User: The target is a VOC family protein from Eubacteriales.

Target sequence: MKITGINPQVITKDPEAVIAAFEALGFVRTHCKSGDEGFEFSSVRMEKKKDGDESVEYHVDVISAPTNGLDRDLTTVRINVDDHDAACELLKSKGFTEPPGFGMNVTPSSKYTYLASPSGMIIDVCQHIKNT

Starting minibinder: SRFEEKLKAMFSLIEELLKEEDLKTEKSRKKLLKVGVYYLSLIGSMSEEERKEVEKEFDEINKKIRQ

Predicted starting complex, target first:
Amino acid sequence: MKITGINPQVITKDPEAVIAAFEALGFVRTHCKSGDEGFEFSSVRMEKKKDGDESVEYHVDVISAPTNGLDRDLTTVRINVDDHDAACELLKSKGFTEPPGFGMNVTPSSKYTYLASPSGMIIDVCQHIKNT
Amino acid sequence: SRFEEKLKAMFSLIEELLKEEDLKTEKSRKKLLKVGVYYLSLIGSMSEEERKEVEKEFDEINKKIRQ
């Protein structure tokens, strides 16, 4: 199991305010992704190139969750891996818990699961699926 | 309190899911996602006992999904 990337994410009821903050820091939004039909989540990837090395990009994902269940923004660490199931089992062995609605989220391009520690650290484990 | 209201709302959704015949419908998937958001928002404030109860309920939901 290899780590292939890492970036922060923000789950928020107010995506435009969060996006504006990152724009003020010099990030630009890319194309937004809508969630699956019938889901309320959508995401916008914010990116900024490293000063002095434009081959390096910094990413933050802003995930819209307009639901009464969200009193404050949640921050997560997205960890990209080459083996989603192995990474999830490792984190569960360290006390992370998977809510049922996140554990089988598969899109044409990725398999991802949110896990949370007892103290509230949130990791989004993501394996990109190659379409060849 | 807001915590208690959200905890009750999450358990209410879990109870609805346990009563539903087919958890693979679009309606059930929306409820599952809402439960997930509530859980992520609440877990840092839950006692160990509350977390264990929620995990037990999640196990029951997962068994039902996998049937």
């Amino acid at each position: 199991m290899k780590i292939t990337g890492i970036n922060p994410q923000v789950i928020t009821k107010d995506p435009e305010a969060v996006i504006a903050a990152f724009e003020a820091l010099g990030f630009v939004r890319t194309h937004c992704k809508s969630g699956d039909e019938g889901f309320e989540f959508s995401s916008v990837r914010m990116e900024k190139k490293k000063d002095g090395d434009e081959s390096v990009e910094y990413h933050v994902d802003v995930i819209s969750a307009p639901t009464n269940g969200l009193d404050r923004d949640l921050t997560t660490v997205r960890i990209n891996v080459d083996d989603h199931d192995a990474a999830c089992e490792l984190l569960k062995s360290k006390g992370f818990t998977e809510p049922p609605g996140f554990g089988m989220n598969v899109t044409p391009s990725s398999k991802y699961t949110y896990l949370a520690s007892p103290s509230g650290m949130i990791i989004d484990v993501c394996q990109h699926i190659k379409n060849t | 309190s807001r915590f208690e209201e959200k905890l009750k709302a999450m358990f209410s959704l879990i109870e609805e899911l346990l009563k539903e015949e087919d958890l693979k419908t679009e309606k059930s998937r929306k409820k599952l996602l809402k439960v997930g958001v509530y859980y992520l928002s609440l877990i840092g404030s839950m006692s160990e006992e509350e977390r264990k109860e929620v995990e037990k309920e999640f196990d029951e939901i997962n068994k039902k999904i996998r049937q």

All structures and binding effects here are computed, and none has been tested by experiment.

The first trial is L40E+S41Y, in the binder's second helix. L40 packs against the target's F102 and I122, and S41 hydrogen-bonds to the backbone of its G69. What happens?

Model: The pair is predicted to impair binding, so the starting sequence remains the working design. No reliable pose emerges. Burying a charge among hydrophobic side chains is probably costly, though the bulky tyrosine may contribute.

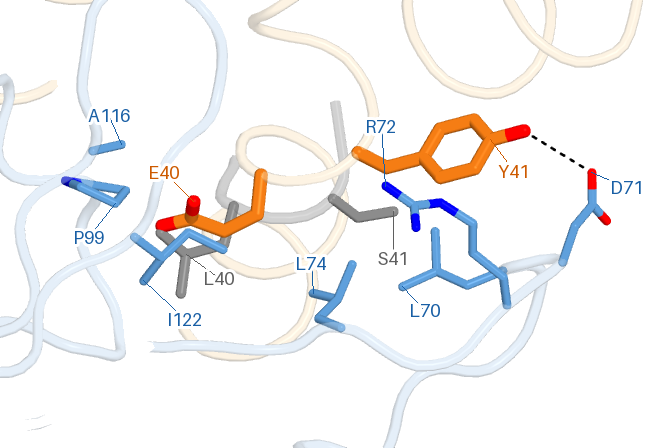
L40E+S41Y near target L70, D71 and I122, with old side chains gray, new ones orange and target residues blue. These views use one predicted model apiece and draw its polar contacts as dashes; the text goes by what most predictions agree on, which may be fewer bonds.

User: What about L33N+L40F? Binder L33, also in helix 2, touches target F39, F41 and F102.

Model: This is predicted to bind better and becomes the working design. F40 keeps the target's F102 and I122 and adds P99, Y114, L115 and A116. N33 still touches F41 and hydrogen-bonds to E40 and the G103 backbone. Fuller hydrophobic packing and new polar bonds could both help, outweighing contacts lost by binder R29 and L32.

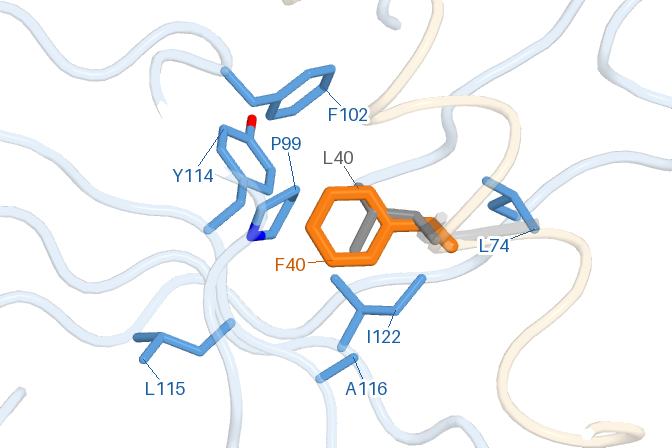
L40F with target P99, F102, Y114 and I122.

User: Next is F40Q+E55Y. F40 occupies that hydrophobic pocket, and E55, in helix 3, rests on target T97.

Model: The modelled interaction gets much weaker, and the binder cannot be placed with confidence. A polar amide probably replaces the buried ring poorly, although Y55 may share the blame.

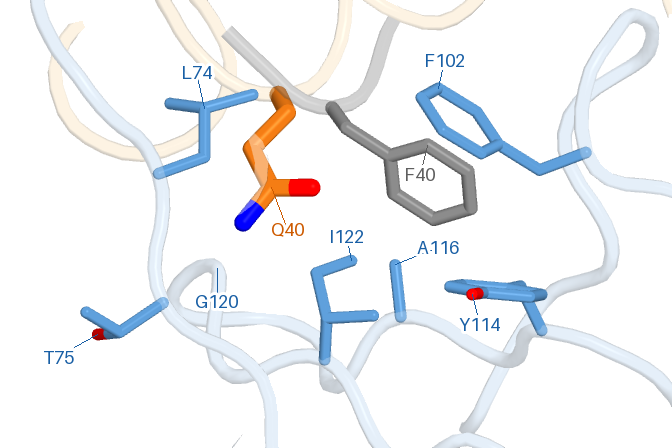
F40Q with target F102, Y114 and I122.

User: And K6Y+F58S? K6, in helix 1, forms a salt bridge with target D71 and a hydrogen bond to the G69 backbone. F58, in helix 3, lies on target P99 and P100.

Model: These are predicted to be deleterious. Y6 merely touches G69, while S58 touches P100 and bonds to the backbone of E98 and P99. The new bonds apparently cannot repay the loss of a charge pair and a ring against the prolines.

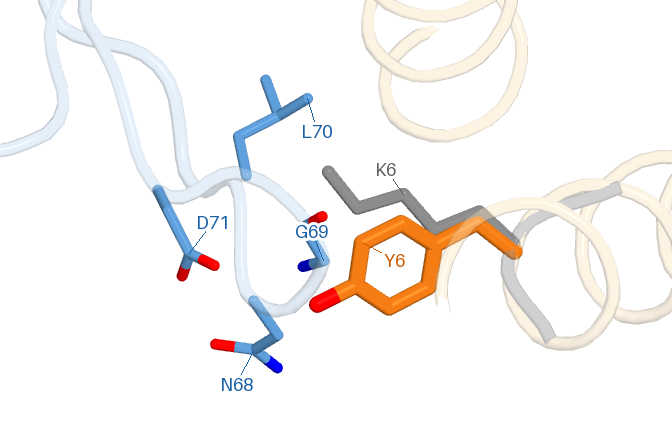
K6Y with target G69 and D71.

User: How does S41Q+I65L fare? S41 bonds to the target's G69 backbone, and I65, in helix 3, contacts its P100.

Model: The modelled interaction gets stronger, and both substitutions join the working design. Q41 hydrogen-bonds to the backbone of target G69 and D71 and lies against L70 and L74, while L65 stays on P100. Glutamine's longer reach is a plausible explanation, but it is not tested alone.

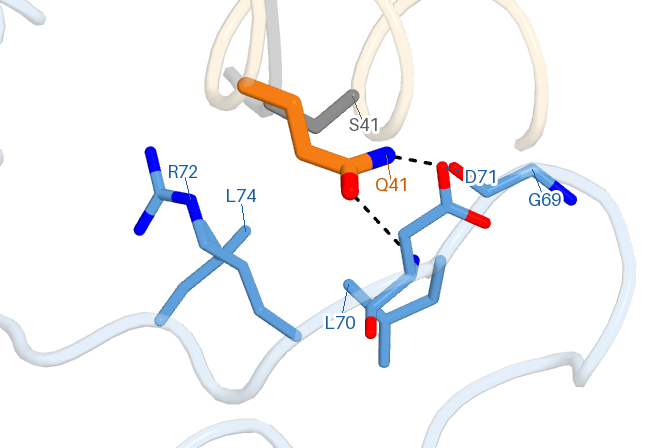
S41Q with target G69, L70, D71 and L74.

User: What of K6P+E26F? K6 pairs with target D71, and E26, in helix 2, only grazes target G38.

Model: The design is predicted to bind far worse. F26 settles on G38, but P6 makes no lasting contact, and binder Q41 loses its bond to D71. Proline removes the positive charge and may also distort helix 1.

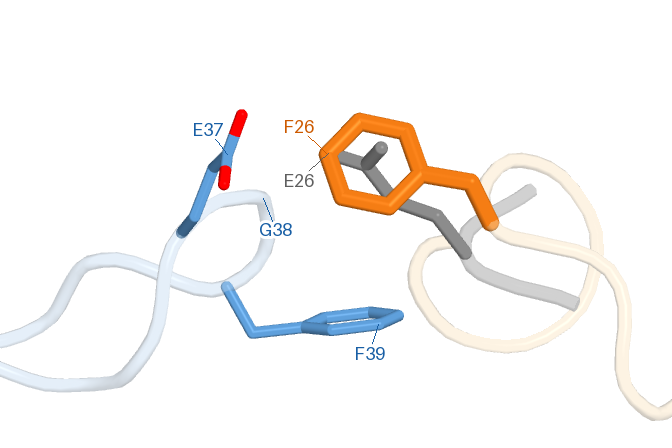
E26F with target E37, G38 and F39.

User: Then I43V+I61L? I43, in helix 2, touches target A116 and P118, and I61, in helix 3, touches P100.

Model: This is predicted to improve binding, and the working design takes both. V43 keeps only P118, and L61 remains on P100. The contacts do not explain the gain, though leucine's greater preference for helices might help.

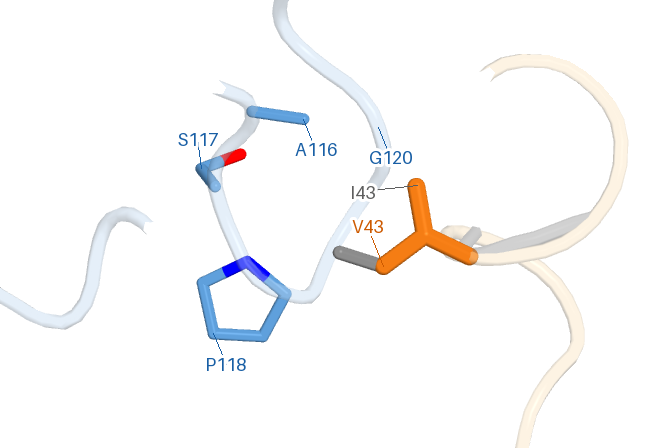
I43V with target A116 and P118.

User: What does F40W+F58H do? F40 sits in the pocket by target F102, and F58 covers target T97, P99 and P100.

Model: It is predicted to impair binding severely. W40 reaches the target's I11 and L74 but gives up L115 and A116. H58 bonds to E98 and keeps P100, leaving T97 and P99. Binder N33 also loses its bond to G103. The larger ring may shift the binder, and histidine may suit the prolines less well.

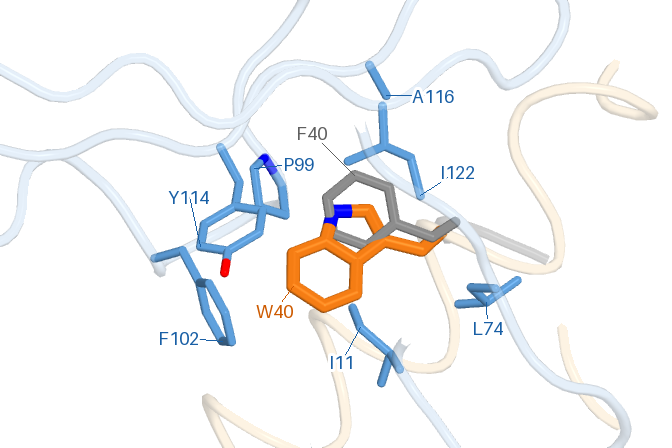
F40W with target I11, L74, F102 and Y114.

User: How about E5R+V37F? E5, in helix 1, has no stable target contact, and V37, in helix 2, touches target L70.

Model: The pair is predicted to be neutral and is not kept. R5 stays clear of the target. F37 adds target F41, A65 and F102, while binder N33 loses F41, so one contact may partly replace another.

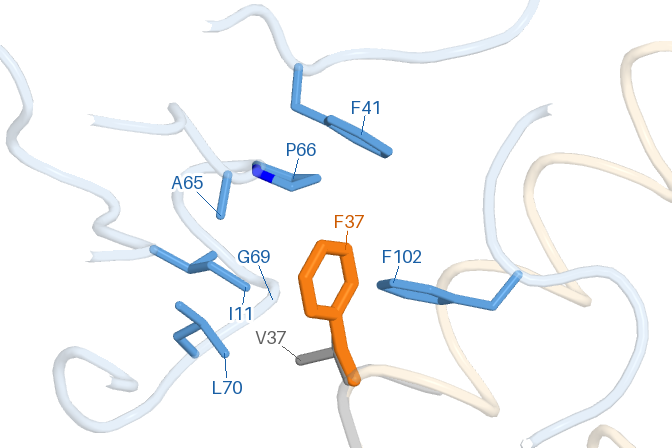
V37F with target F41, A65, L70 and F102.

User: And S28N+V37F? S28, in helix 2, makes no persistent contact, and V37 again starts on target L70.

Model: Predicted binding is essentially unchanged, as is the working design. N28 finds no partner, and F37 touches target F41, A65, P66, L70 and F102. Both trials suggest there is room for a ring here, but that more contact need not help.

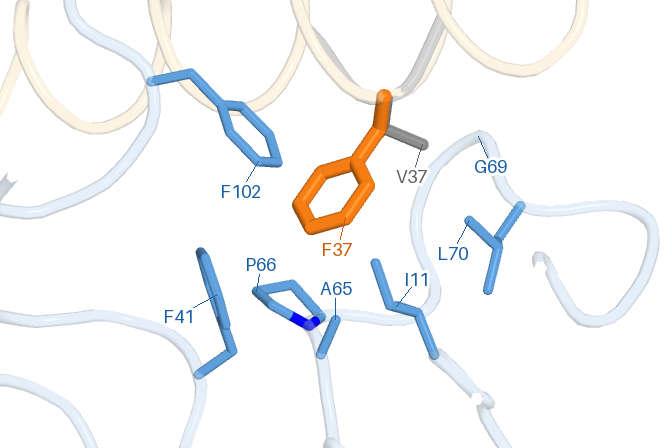
V37F with target F41, A65, P66 and L70.

User: Next is Q41P+F58M. Q41 bonds to the backbone of target G69 and D71, and F58 spans T97, P99 and P100.

Model: The modelled interaction weakens sharply. P41 only brushes L70, while M58 holds the prolines but not T97. Proline cannot donate those hydrogen bonds and probably disturbs the main binding helix, though the missing ring may matter too.

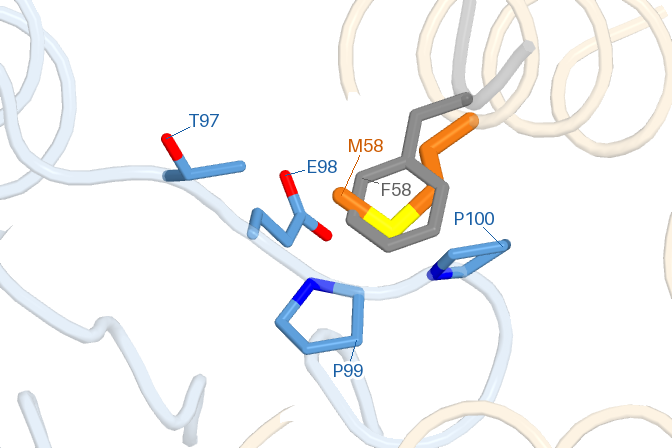
F58M with target T97, P99 and P100.

User: What about N33K+E55Q? N33 touches target F41 and bonds to the G103 backbone, and E55 now hydrogen-bonds to target T97.

Model: This is predicted to be strongly deleterious. Q55 preserves the T97 bond, whereas K33 lies among target F39, F41 and F102 without bonding to G103. That points tentatively to lysine, which brings a charge into aromatic surroundings.

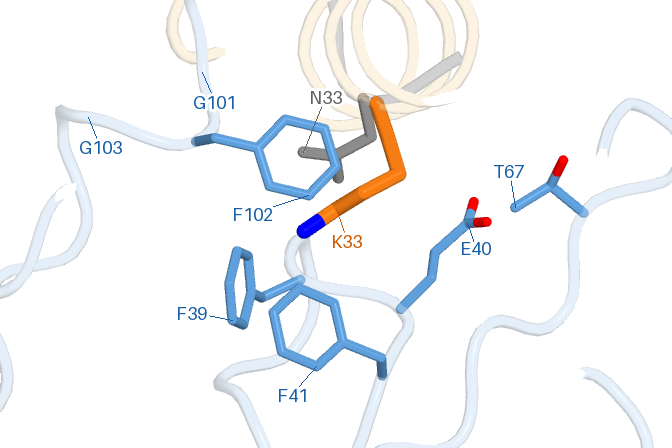
N33K with target F39, F41, F102 and G103.

User: And G36Y+N62W? G36, in helix 2, lightly touches target P99 and F102, and N62, in helix 3, rests on P100.

Model: The variant is predicted to bind much worse, with no trustworthy pose to inspect. Glycine may let the helix approach the target's loop closely, so a ring could obstruct it. Tryptophan could also crowd P100.

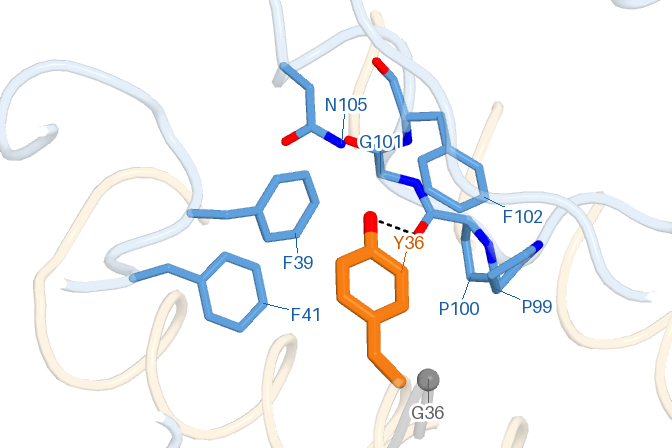
G36Y with target P99, P100 and F102.

User: What happens with G36K+L65M? G36 skims that same loop, and L65 contacts target P100.

Model: Predicted binding gets far weaker. K36 touches P99 and M65 moves to G101, while binder F40 loses target F102 and N33 loses its G103 bond. This fits a long side chain at 36 wedging the surfaces apart, although neither glycine replacement is tested alone.

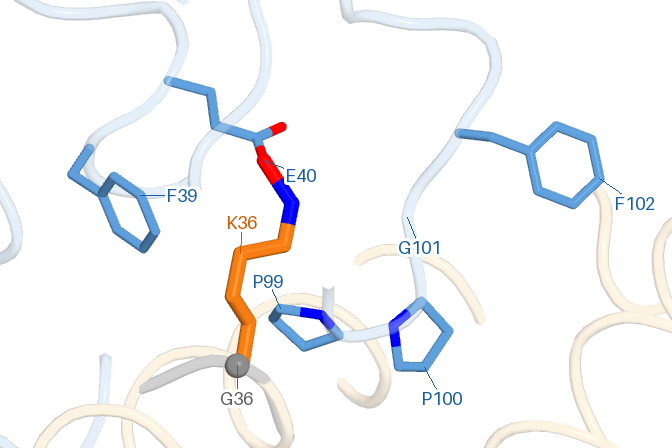
G36K with target P99, G101 and F102.

User: How does G44H+N62V do? G44, in helix 2, has marginal contact with target P118, S119 and G120, and N62 sits on P100.

Model: It is predicted to impair binding. H44 meets S119 and V62 keeps P100, but the binder loses N33's bond to G103, F40's contact with L115 and L65's with P100. Histidine may nudge the binder out of place, and valine is a poor helix former.

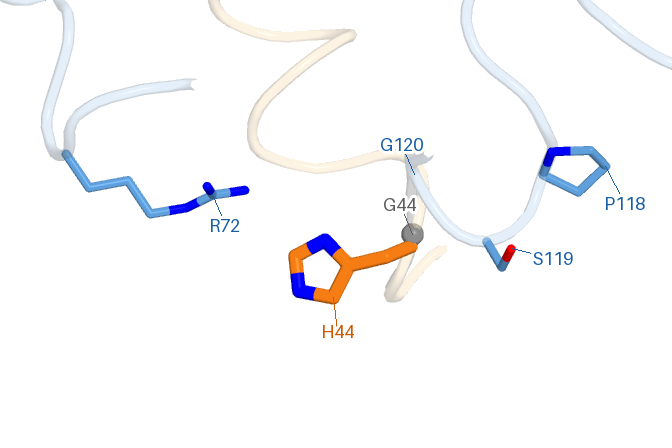
G44H with target P118, S119 and G120.

User: What of F40I+L61I? F40 fills the pocket, and L61 lies on target P100.

Model: These are predicted to be highly deleterious. I40 touches target L74, F102 and I122 but misses P99, Y114, L115 and A116, while I61 keeps P100. Isoleucine probably underfills the pocket, and position 61 also reverses part of an earlier favorable pair.

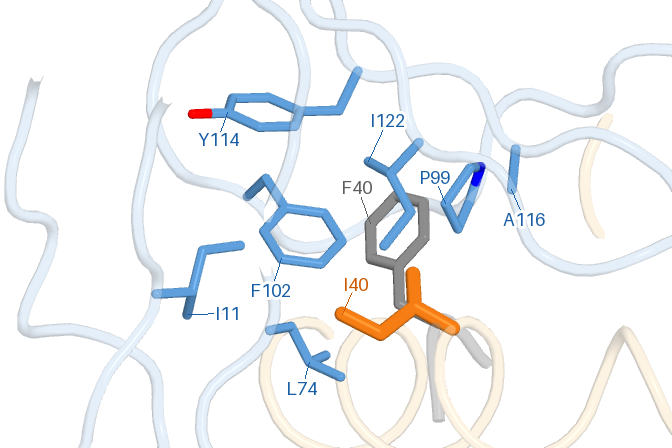
F40I with target L74, F102 and I122.

User: And K30Y+V37A? K30, in helix 2, is only just in contact with target E40, and V37 touches L70.

Model: The modelled interaction gets weaker. Y30 grazes target N68 and A37 retains L70, but binder N33 loses its G103 bond and F40 loses L115. Alanine may offer too little bulk, or the positive charge near target E40 may be missed.

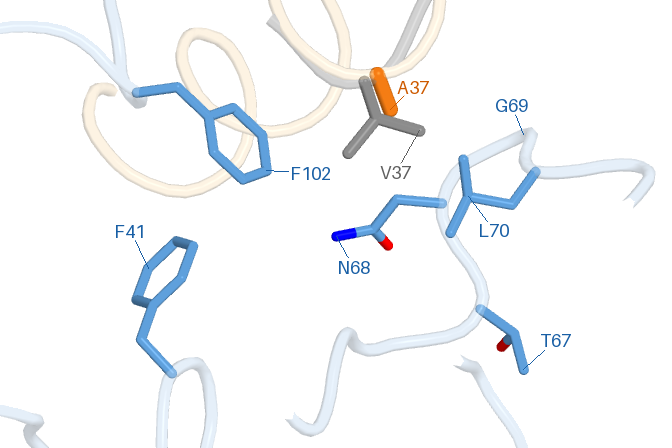
V37A with target F41, T67 and L70.

User: What about F40W+L61M? F40 contacts the pocket around target Y114, and L61 contacts P100.

Model: This is predicted to bind worse. M61 keeps P100. W40 gains target I11, F41 and L74 but loses P99, L115 and A116, and binder N33 again loses its G103 bond. Both tryptophan trials suggest that the larger ring seats differently and disturbs its neighbors.

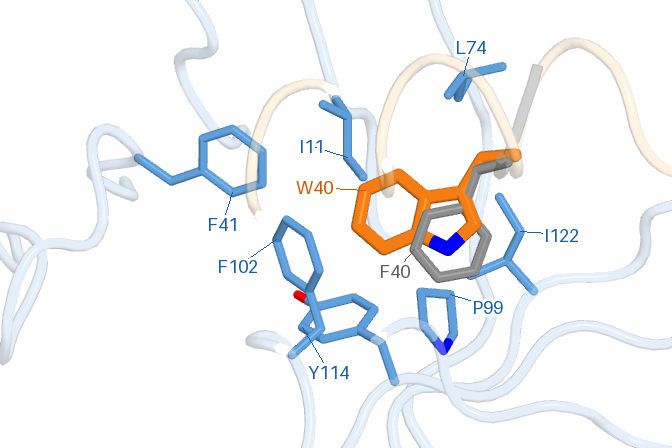
F40W with target I11, F41, L74 and F102.

User: Which design comes out best, and what does this target want?

Model: The best carries L33N+L40F+S41Q+I43V+I61L+I65L. It is predicted to bind far better than the start, and its modelled interface is a confident one.

Final sequence: SRFEEKLKAMFSLIEELLKEEDLKTEKSRKKLNKVGVYYFQLVGSMSEEERKEVEKEFDELNKKLRQ

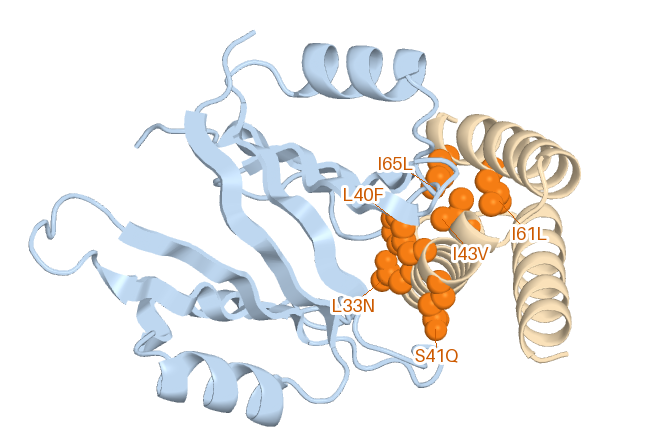
The final complex, with the target pale blue, the binder pale orange and side chains that differ from the start as orange spheres.

Since substitutions come in pairs, individual preferences are inferred. The predictions favor a binder anchored by phenylalanine at 40, in the target's hydrophobic pocket of P99, F102, Y114, L115, A116 and I122. On the same helix, they favor side chains that bond to exposed target backbone: N33 to G103, and Q41 to G69 and D71. Small hydrophobic residues suffice at 37 and 43, against target L70 and P118, though 37 also tolerates phenylalanine.

In helix 3, they favor F58, L61 and L65 as a nonpolar cover for the target's loop around P100. In helix 1, they favor keeping a positive charge at 6, where K6 joins R2 in pairing with target D71.

The changes to avoid, on these predictions, are polar, smaller or larger residues at 40, lysine at 33, proline at 6 or 41, replacing the phenylalanine at 58, and bulky side chains in place of G36 or G44.